User: The target is an MGMT family protein from Micrococcales: MVDDLRLERILRAVEGIPEGQVATYGTIGKIVGESPRVVGNVMARWGSNVPWWRVVNARGEIPGHHHRVREHWEREGLLGPAHETGQETPSDGTLRVRLSNVAADVVILTANFERAVEDLPSDAASDSYS

The starting antibody Fv, numbered sequentially along each chain, is: VH: QVQLQESGPGLVKPSETLSLTCTVSGFSVSTRSLHWVRQAPGKGLEWLGVIYLSGTTSYNTPFTSRLTISVDTSKNQFSLKLSSVTAADTAVYYCARESAGVFDHWGQGTLVTVSS VL: EIVLTQSPDFQSVTPKEKVTITCRASQSVISALHWYQQKPDQSPKLLIKHASTLLSGIPSRFSGSGSGTDFTLTINSLEAEDAATYYCQQDFDQPFTFGQGTKLEIK

Structure prediction before any mutation:
Amino acid sequence: MVDDLRLERILRAVEGIPEGQVATYGTIGKIVGESPRVVGNVMARWGSNVPWWRVVNARGEIPGHHHRVREHWEREGLLGPAHETGQETPSDGTLRVRLSNVAADVVILTANFERAVEDLPSDAASDSYS
Amino acid sequence: QVQLQESGPGLVKPSETLSLTCTVSGFSVSTRSLHWVRQAPGKGLEWLGVIYLSGTTSYNTPFTSRLTISVDTSKNQFSLKLSSVTAADTAVYYCARESAGVFDHWGQGTLVTVSS
Amino acid sequence: EIVLTQSPDFQSVTPKEKVTITCRASQSVISALHWYQQKPDQSPKLLIKHASTLLSGIPSRFSGSGSGTDFTLTINSLEAEDAATYYCQQDFDQPFTFGQGTKLEIK
């Protein structure tokens, strides 16, 4: 179980992903100092608290959310005609983004994250956060 | 000390736009997800929507066509506009700060009455 | 949309009694269930987060339990200042929703 401080850091890193861009679980993990598995567990429980459609796996997919993903990705311009973006729809209907086209710049993500967490305690002693 | 305070007109005519501002202190509007919640007289609480750090918004389904939440970082404020109001929009409106899915700080609330 | 149903809607209680309020979710919210207290003409106040975590500064007579669909708020030895309306809230899926409320009054 992730403590409140670690949880808040992960969620704020996700909230810093710009509209129309995505980041992988691994990239978020590097920024916050957590494994991709920990990031994935947080997203499974708290995903609805953040722009969850901007966090993808290494294949550019969001497993288990595909029926709601299209609406968000259309609104943010993450879906385009396959021939224009080079994106192909997998035969099983799973939506995928091409990370080379829409992955957020790690330098920008890191800056957004550091700004977003400046009001949090800097040490690892994490009792109740509120 | 974290504080949130709603302000705006207490009376709005039907079909007009309800406009409220939440002024915050003790934190920056740019570091937190910020929400509007309302409570009709004698009724329960209803979540209206959120603005995320990125400026992206998400609205409760009945309000998607009428609700706009926005932020003014220079004034450390965020605001709500609800268009085409009816008597059903009469409520106390709260702004709230979110921390990991809970509303840990609330404004005092402001009553908005929609009446001819 | 996840519907939260509280029970009872209203309860008149004697000081020092144990009070139990339940919240049932229409689908599993795991532990994404929180409890608020609202006194007349005041904003809601967070009491318990994540089903069972008591907030700092909240009296230890308050406790929460449950997971999945069934949750309980307990006030062990009610005090006069606990007269209020209590709400559960879920953040597992948007829209975020609240229970309809449970009003406690002192006899």
């Amino acid at each position: 179980m992730v403590d409140d401080l670690r949880l808040e850091r992960i969620l704020r890193a996700v909230e810093g992903i710009p509209e129309g861009q995505v980041a992988t679980y691994g990239t978020i993990g590097k920024i916050v100092g957590e494994s991709p598995r920990v990031v994935g567990n947080v997203m499974a429980r708290w995903g609805s608290n953040v722009p969850w459609w901007r966090v993808v796996n290494a294949r550019g997919e969001i497993p288990g959310h595909h029926h709601r993903v299209r609406e968000h990705w259309e609104r943010e311009g993450l879906l385009g005609p396959a021939h224009e973006t080079g994106q192909e729809t997998p035969s099983d209907g799973t939506l995928r983004v091409r990370l080379s086209n829409v992955a957020a710049d790690v330098v920008i993500l890191t800056a957004n994250f550091e700004r977003a967490v400046e009001d949090l305690p800097s040490d690892a002693a994490s009792d109740s956060y509120s | 000390q974290v504080q949130l305070q709603e302000s705006g007109p207490g009376l709005v005519k039907p079909s007009e736009t309800l406009s409220l501002t939440c002024t915050v202190s003790g934190f920056s509007v740019s570091t937190r997800s910020l929400h509007w919640v309302r409570q009709a007289p004698g009724k329960g609480l209803e979540w209206l929507g959120v603005i995320y750090l990125s400026g992206t918004t998400s609205y409760n389904t009945p309000f998607t066509s009428r609700l706009t939440i926005s932020v003014d970082t220079s004034k450390n404020q965020f605001s709500l506009k609800l268009s085409s109001v009816t008597a059903a929009d009469t409520a106390v409106y709260y702004c709230a700060r979110e921390s990991a899915g809970v509303f840990d700080h609330w404004g005092q609330g402001t009553l908005v009455t929609v009446s001819s | 949309e996840i519907v939260l149903t509280q029970s009872p809607d209203f309860q008149s209680v004697t000081p020092k009694e144990k009070v139990t309020i339940t919240c049932r979710a229409s689908q599993s919210v795991i532990s994404a269930l929180h409890w608020y207290q609202q006194k007349p003409d005041q904003s809601p106040k967070l009491l318990i987060k994540h089903a069972s975590t008591l907030l700092s500064g909240i009296p230890s007579r308050f406790s929460g339990s449950g997971s999945g669909t069934d949750f309980t708020l307990t006030i062990n030895s009610l005090e006069a200042e606990d007269a209020a309306t209590y709400y559960c809230q879920q953040d597992f899926d948007q829209p975020f929703t609240f229970g309809q409320g449970t009003k406690l009054e002192i006899k």

Model: Every structure and binding outcome here is predicted rather than measured.

User: What do heavy-chain p.Ala100Gln and light-chain p.Ala32Asp do in the first trial?

Model: Predicted binding is greatly reduced. Heavy-chain Ala100 in CDR-H3 rests against target Leu7 and makes a backbone hydrogen bond to target Glu8, while light-chain Ala32 meets target Arg45. The variant has no reliable pose. Larger polar side chains may crowd these sites, but neither mutation is isolated.

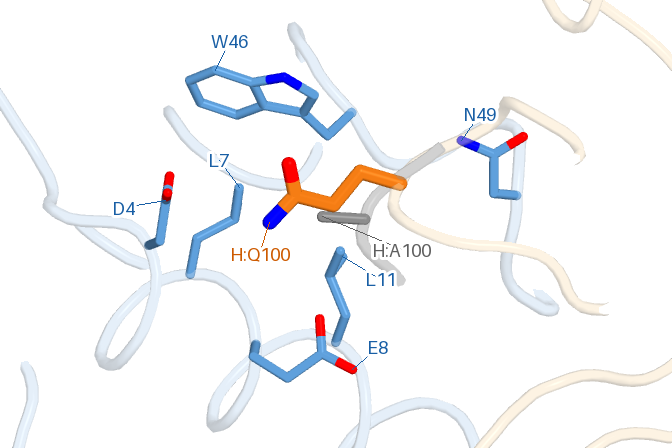
Heavy-chain p.Ala100Gln, with the old side chain gray, the new one orange, and target residues including Leu7 and Glu8 blue. The close-ups each come from a single predicted structure, whose polar contacts are dashed; the discussion ignores those that don't recur across predictions.

User: What about light-chain p.Asp91Asn?

Model: This reduces predicted binding. Asp91 in CDR-L3 forms a salt bridge with target Arg45. The similarly sized asparagine keeps the hydrogen bonds to target Ser48 and Asn49 but lacks the charge, and light-chain His50 also loses its hydrogen bond to Arg45. Leaving that arginine unpaired is a likely cost.

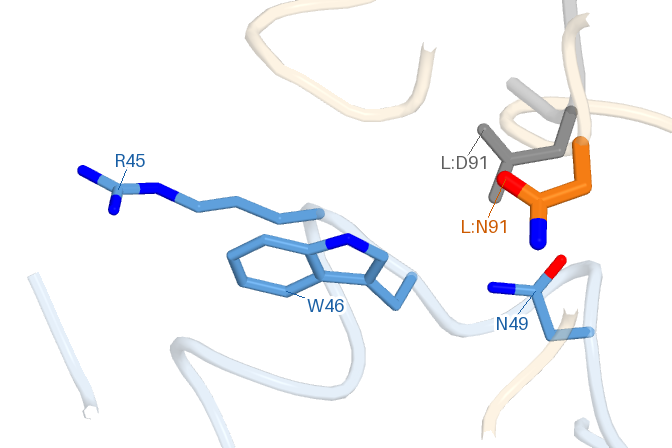
Light-chain p.Asp91Asn beside target Arg45, Trp46 and Asn49.

User: And heavy-chain p.Gly101Asp with light-chain p.Phe96Ile?

Model: Predicted binding is sharply reduced. Both original residues engage target Asn49, the glycine through its backbone and the phenylalanine by packing. No dependable complex emerges, perhaps because adding a side chain and removing a ring reshapes the space around that asparagine.

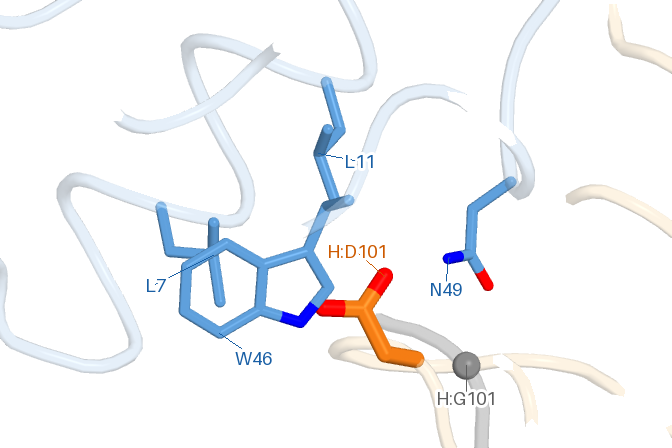
Heavy-chain p.Gly101Asp overlaid on the baseline pose, near target Trp46 and Asn49.

User: How do heavy-chain p.Glu98Asp and p.Gly101Glu fare?

Model: They leave predicted binding much reduced. In the baseline, both CDR-H3 positions contact target Asn49; the variant's contacts are uncertain. Both trials replacing heavy-chain Gly101 with an acid fare poorly, suggesting limited room, though each includes another mutation.

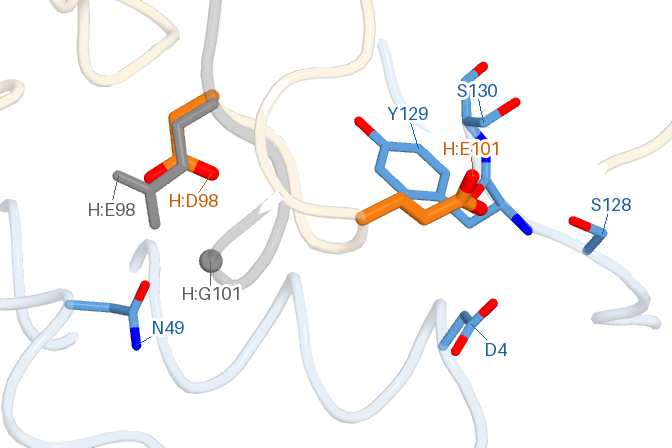
Heavy-chain p.Glu98Asp and p.Gly101Glu overlaid on the baseline pose, with target Asp4, Asn49 and Tyr129.

User: What happens with heavy-chain p.Leu53Lys and p.Thr56Phe?

Model: Predicted binding is strongly reduced. In CDR-H2, Leu53 lies against target Glu15 and Ala116, while Thr56 touches target Trp53 and hydrogen-bonds to target Arg54. The variant cannot be placed reliably. Phenylalanine adds bulk and lacks threonine's hydroxyl, which may contribute.

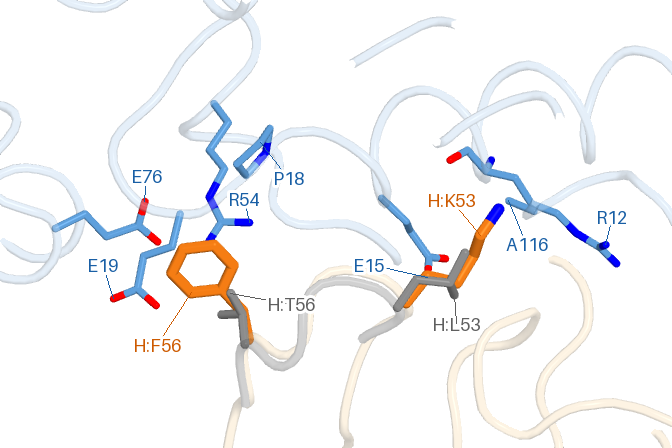
Heavy-chain p.Leu53Lys and p.Thr56Phe overlaid on the baseline pose, near target Glu15, Arg54 and Ala116.

User: What does light-chain p.Asp91His do?

Model: It greatly reduces predicted binding, leaving no trustworthy pose. Histidine cannot supply aspartate's negative charge to target Arg45, and its ring may also fit poorly beside target Asn49. That could explain why it costs more than asparagine.

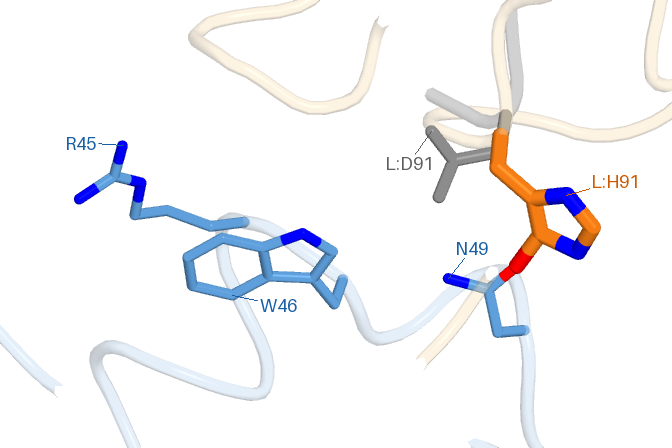
Light-chain p.Asp91His with target Arg45, Trp46 and Asn49.

User: And light-chain p.Asp93Glu?

Model: Predicted binding is essentially unchanged. Either acid only grazes target Ser48, so this CDR-L3 position seems peripheral enough to accept extra length. The mutation is not carried forward, and the starting design remains the baseline.

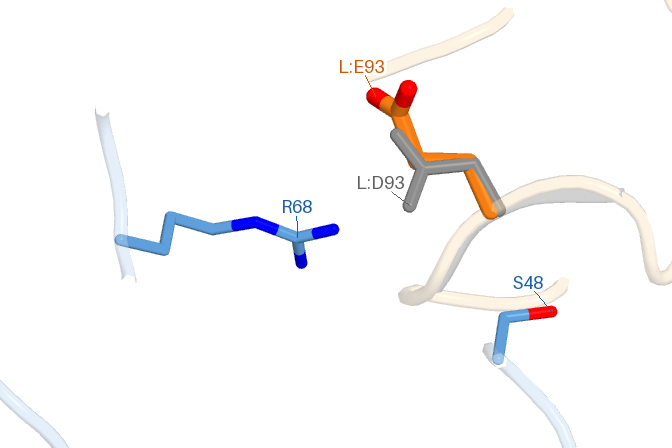
Light-chain p.Asp93Glu with target Ser48 and Arg68.

User: How about light-chain p.Ala32Glu?

Model: Predicted binding is severely reduced. Ala32 in CDR-L1 sits against target Arg45, so an acid might look complementary, yet no convincing complex results. Together with the earlier aspartate variant, this suggests that a small side chain matters more here than an opposite charge.

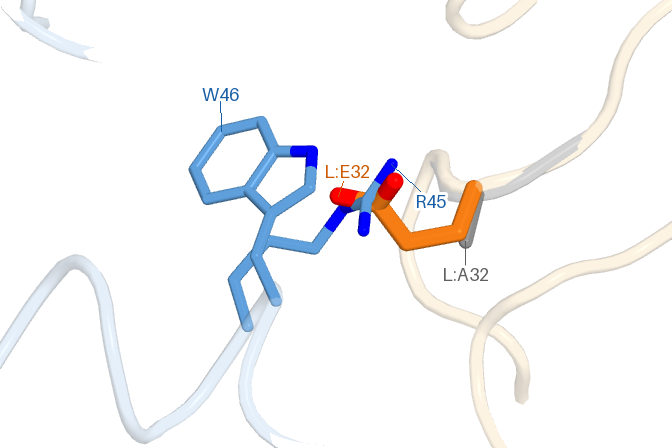
Light-chain p.Ala32Glu overlaid on the baseline pose, beside target Arg45 and Trp46.

User: What follows from heavy-chain p.Ser54Lys and p.Thr56Gln?

Model: A large reduction in predicted binding. Both original residues are small, carry hydroxyls and hydrogen-bond to target Arg54. The new contacts are unresolved, but longer side chains could spoil that geometry, and lysine would bring positive charge toward the arginine.

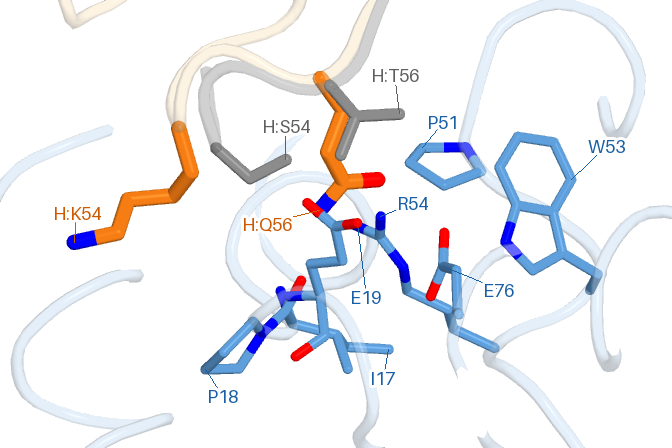
Heavy-chain p.Ser54Lys and p.Thr56Gln overlaid on the baseline pose, near target Trp53 and Arg54.

User: What about heavy-chain p.Tyr52Lys with light-chain p.Phe96Lys?

Model: Predicted binding is greatly reduced. Heavy-chain Tyr52 in CDR-H2 covers target Val50 and Pro51, and light-chain Phe96 adjoins target Asn49. There is no reliable pose to inspect, but exchanging these rings for flexible charged chains probably sacrifices packing.

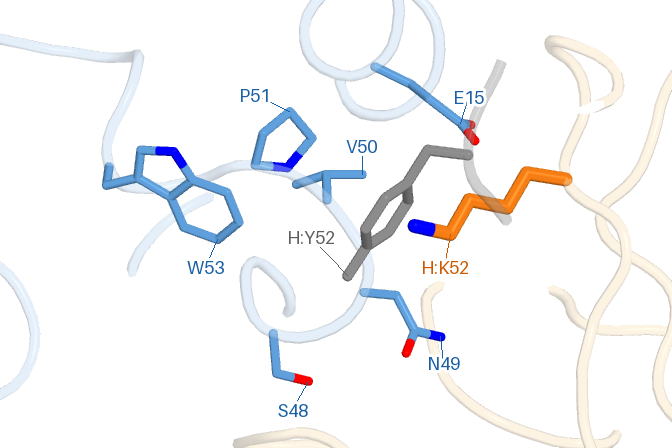
Heavy-chain p.Tyr52Lys near target Glu15, Val50 and Pro51.

User: And heavy-chain p.Tyr52His with p.Ser99Ile?

Model: The pair sharply reduces predicted binding, and its placement is uncertain. Histidine offers target Val50 and Pro51 a smaller, more polar ring, while isoleucine lacks the hydroxyl with which heavy-chain Ser99 can hydrogen-bond to target Glu8. Either could be responsible.

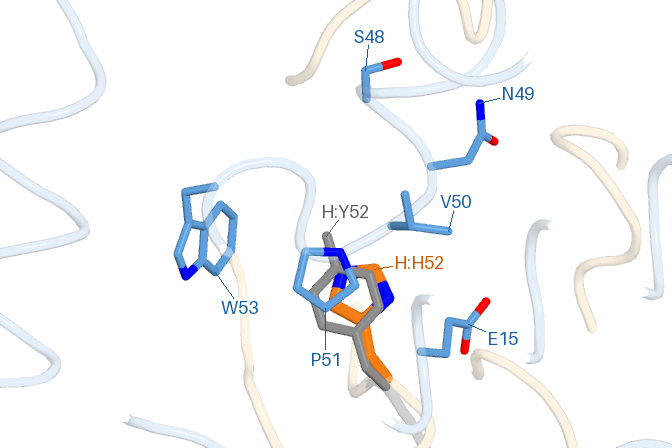
Heavy-chain p.Tyr52His overlaid on the baseline pose, near target Val50 and Pro51.

User: How does heavy-chain p.Tyr52Ile do with light-chain p.His34Trp?

Model: Predicted binding is much reduced, with no dependable arrangement of the complex. Isoleucine is hydrophobic but cannot present a flat ring to target Val50 and Pro51. Light-chain His34 only brushes target Arg45, though a tryptophan there could still crowd its neighbors.

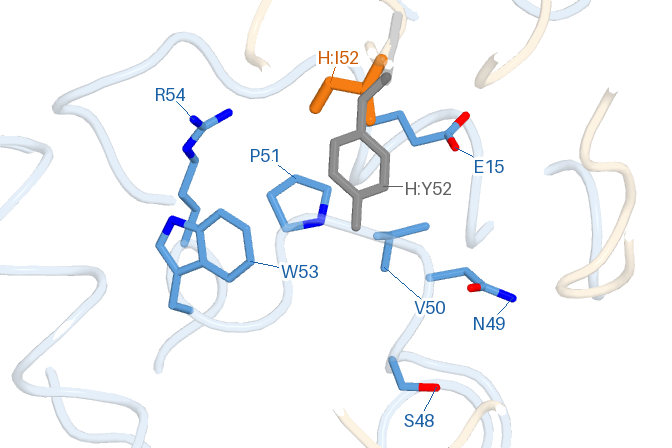
Heavy-chain p.Tyr52Ile with target Val50, Pro51 and Trp53.

User: What do heavy-chain p.Arg32Glu and p.Leu53Asn give?

Model: Greatly reduced predicted binding. Arg32 in CDR-H1 lies near the like-charged target Arg12 but forms a salt bridge with target Asp119. Reversing its charge may trade one repulsion for another, while asparagine could weaken the leucine's packing against target Glu15 and Ala116. Without a reliable pose, both remain inferences.

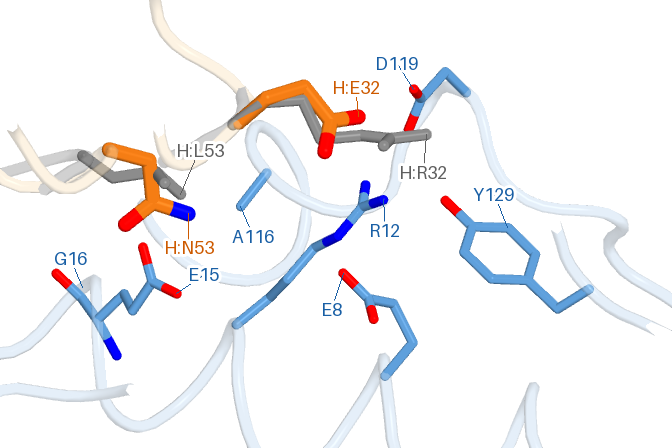
Heavy-chain p.Arg32Glu and p.Leu53Asn overlaid on the baseline pose, with target Arg12, Glu15 and Asp119.

User: And heavy-chain p.Tyr52Asn with light-chain p.Phe92Trp?

Model: Predicted binding is strongly reduced, and the new contacts cannot be assigned. Asparagine removes the ring facing target Val50 and Pro51. Light-chain Phe92 bonds to target Ser48 through its backbone, which tryptophan could retain, although extra bulk might shift the loop.

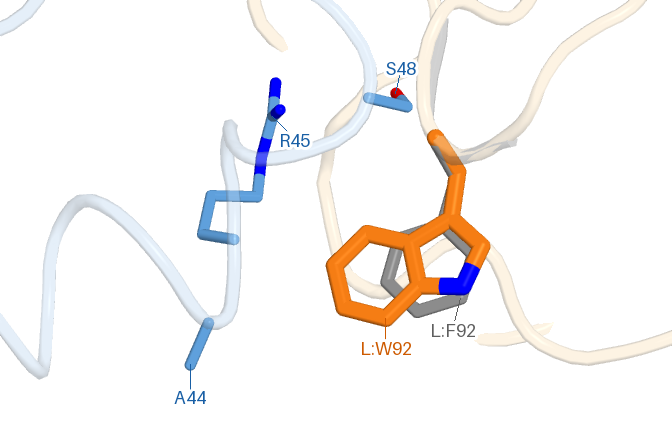
Light-chain p.Phe92Trp overlaid on the baseline pose, near target Ala44, Arg45 and Ser48.

User: What does heavy-chain p.Tyr52Phe do?

Model: Predicted binding is improved, and this becomes the baseline. Phenylalanine keeps tyrosine's contacts with target Val50 and Pro51 and adds packing against target Glu15 and Asn49. Removing only the hydroxyl may let the ring settle more snugly. Lysine, histidine, isoleucine and asparagine all give up that six-membered ring, though their accompanying mutations cloud the comparison.

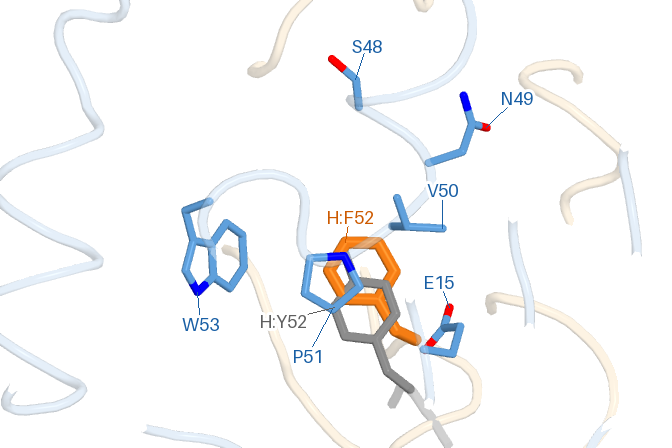
Heavy-chain p.Tyr52Phe among target Glu15, Asn49, Val50 and Pro51.

User: On that baseline, what about light-chain p.Asp91Asn and p.Phe96Gln?

Model: Together they reduce predicted binding and are not kept. Light-chain Asn91 packs against target Trp46 and Asn49, but the salt bridge to target Arg45 is gone. Light-chain Phe96 rests on target Ser48 in this baseline, whereas glutamine scarcely reaches target Asn49. Lost charge pairing and looser packing may both contribute.

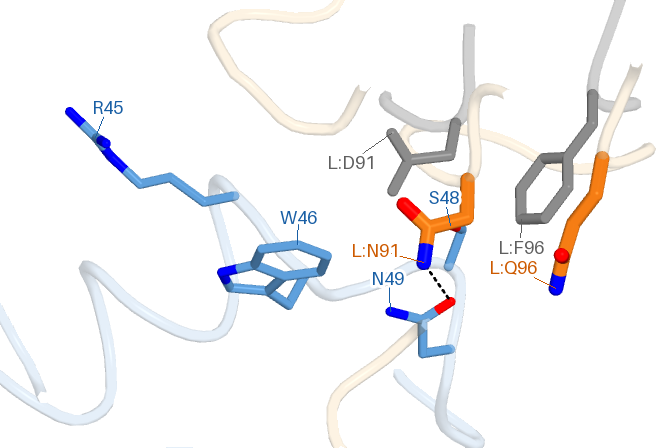
Light-chain p.Asp91Asn and p.Phe96Gln with target Arg45, Trp46, Ser48 and Asn49.

User: And light-chain p.Ser31Asp with p.Asp91Asn?

Model: This pair improves predicted binding and is carried forward. Ser31 in CDR-L1 hardly contacts target Arg45, but aspartate there forms a salt bridge with it. Light-chain Asn91 gives up that position's bridge, keeps the hydrogen bond to target Asn49 and packs against target Trp46. Elsewhere, heavy-chain Thr31 and Glu98 gain hydrogen bonds to target Arg12 and Asn49, respectively.

Since p.Asp91Asn alone is unfavorable in the starting design, the new aspartate plausibly compensates by taking over the charge pairing. Its effect alone is untested.

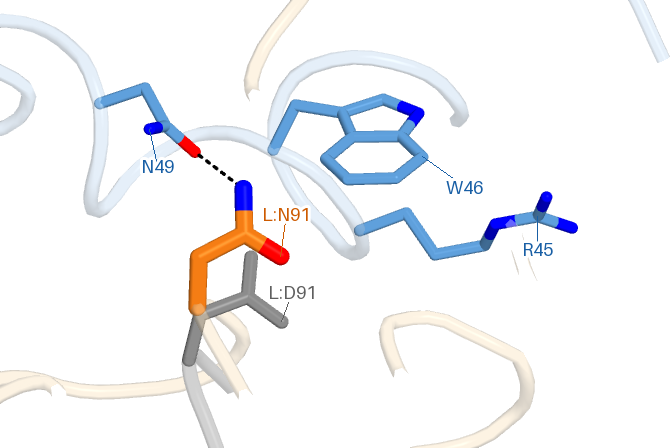
Light-chain p.Asp91Asn near target Arg45, Trp46 and Asn49.

User: Which design is best overall?

Model: The one combining heavy-chain p.Tyr52Phe with light-chain p.Ser31Asp and p.Asp91Asn. Its predicted binding is greatly improved over the start, and its interface is modelled confidently.

Its sequence is: VH: QVQLQESGPGLVKPSETLSLTCTVSGFSVSTRSLHWVRQAPGKGLEWLGVIFLSGTTSYNTPFTSRLTISVDTSKNQFSLKLSSVTAADTAVYYCARESAGVFDHWGQGTLVTVSS VL: EIVLTQSPDFQSVTPKEKVTITCRASQSVIDALHWYQQKPDQSPKLLIKHASTLLSGIPSRFSGSGSGTDFTLTINSLEAEDAATYYCQQNFDQPFTFGQGTKLEIK

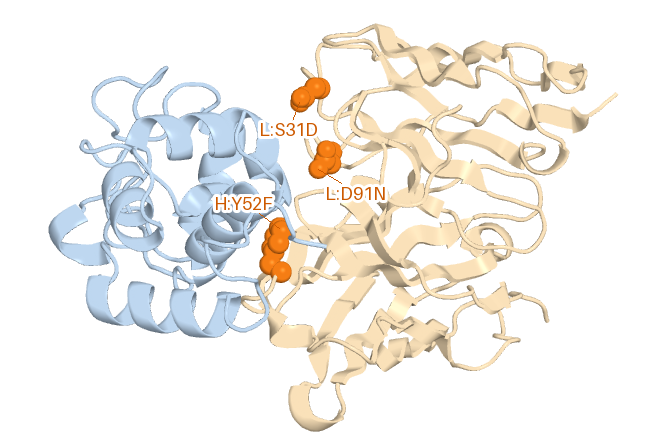
The final complex, with the target pale blue, the binder pale orange and the side chains that differ from the start as orange spheres.

User: What does this target want from a binder?

Model: The predictions favor a nonpolar aromatic ring at heavy-chain 52, against target Val50 and Pro51, and an acidic partner for target Arg45. The best arrangement seen puts that aspartate at light-chain 31, with asparagine at light-chain 91 contacting target Trp46 and Asn49.

They also favor keeping light-chain Ala32 small. Paired mutations give weaker support for small residues at heavy-chain 100 and 101, phenylalanine at light-chain 96, leucine at heavy-chain 53 and a short hydroxyl side chain at heavy-chain 56 facing target Arg54. Salt bridges from heavy-chain Arg32 to target Asp119 and light-chain Lys49 to target Asp4 persist in the best model.

The predictions argue against leaving target Arg45 unpaired, putting an acid at light-chain 32, replacing the packing rings with polar side chains, or enlarging small contact residues. A complementary charge appears useful only where its side chain has room.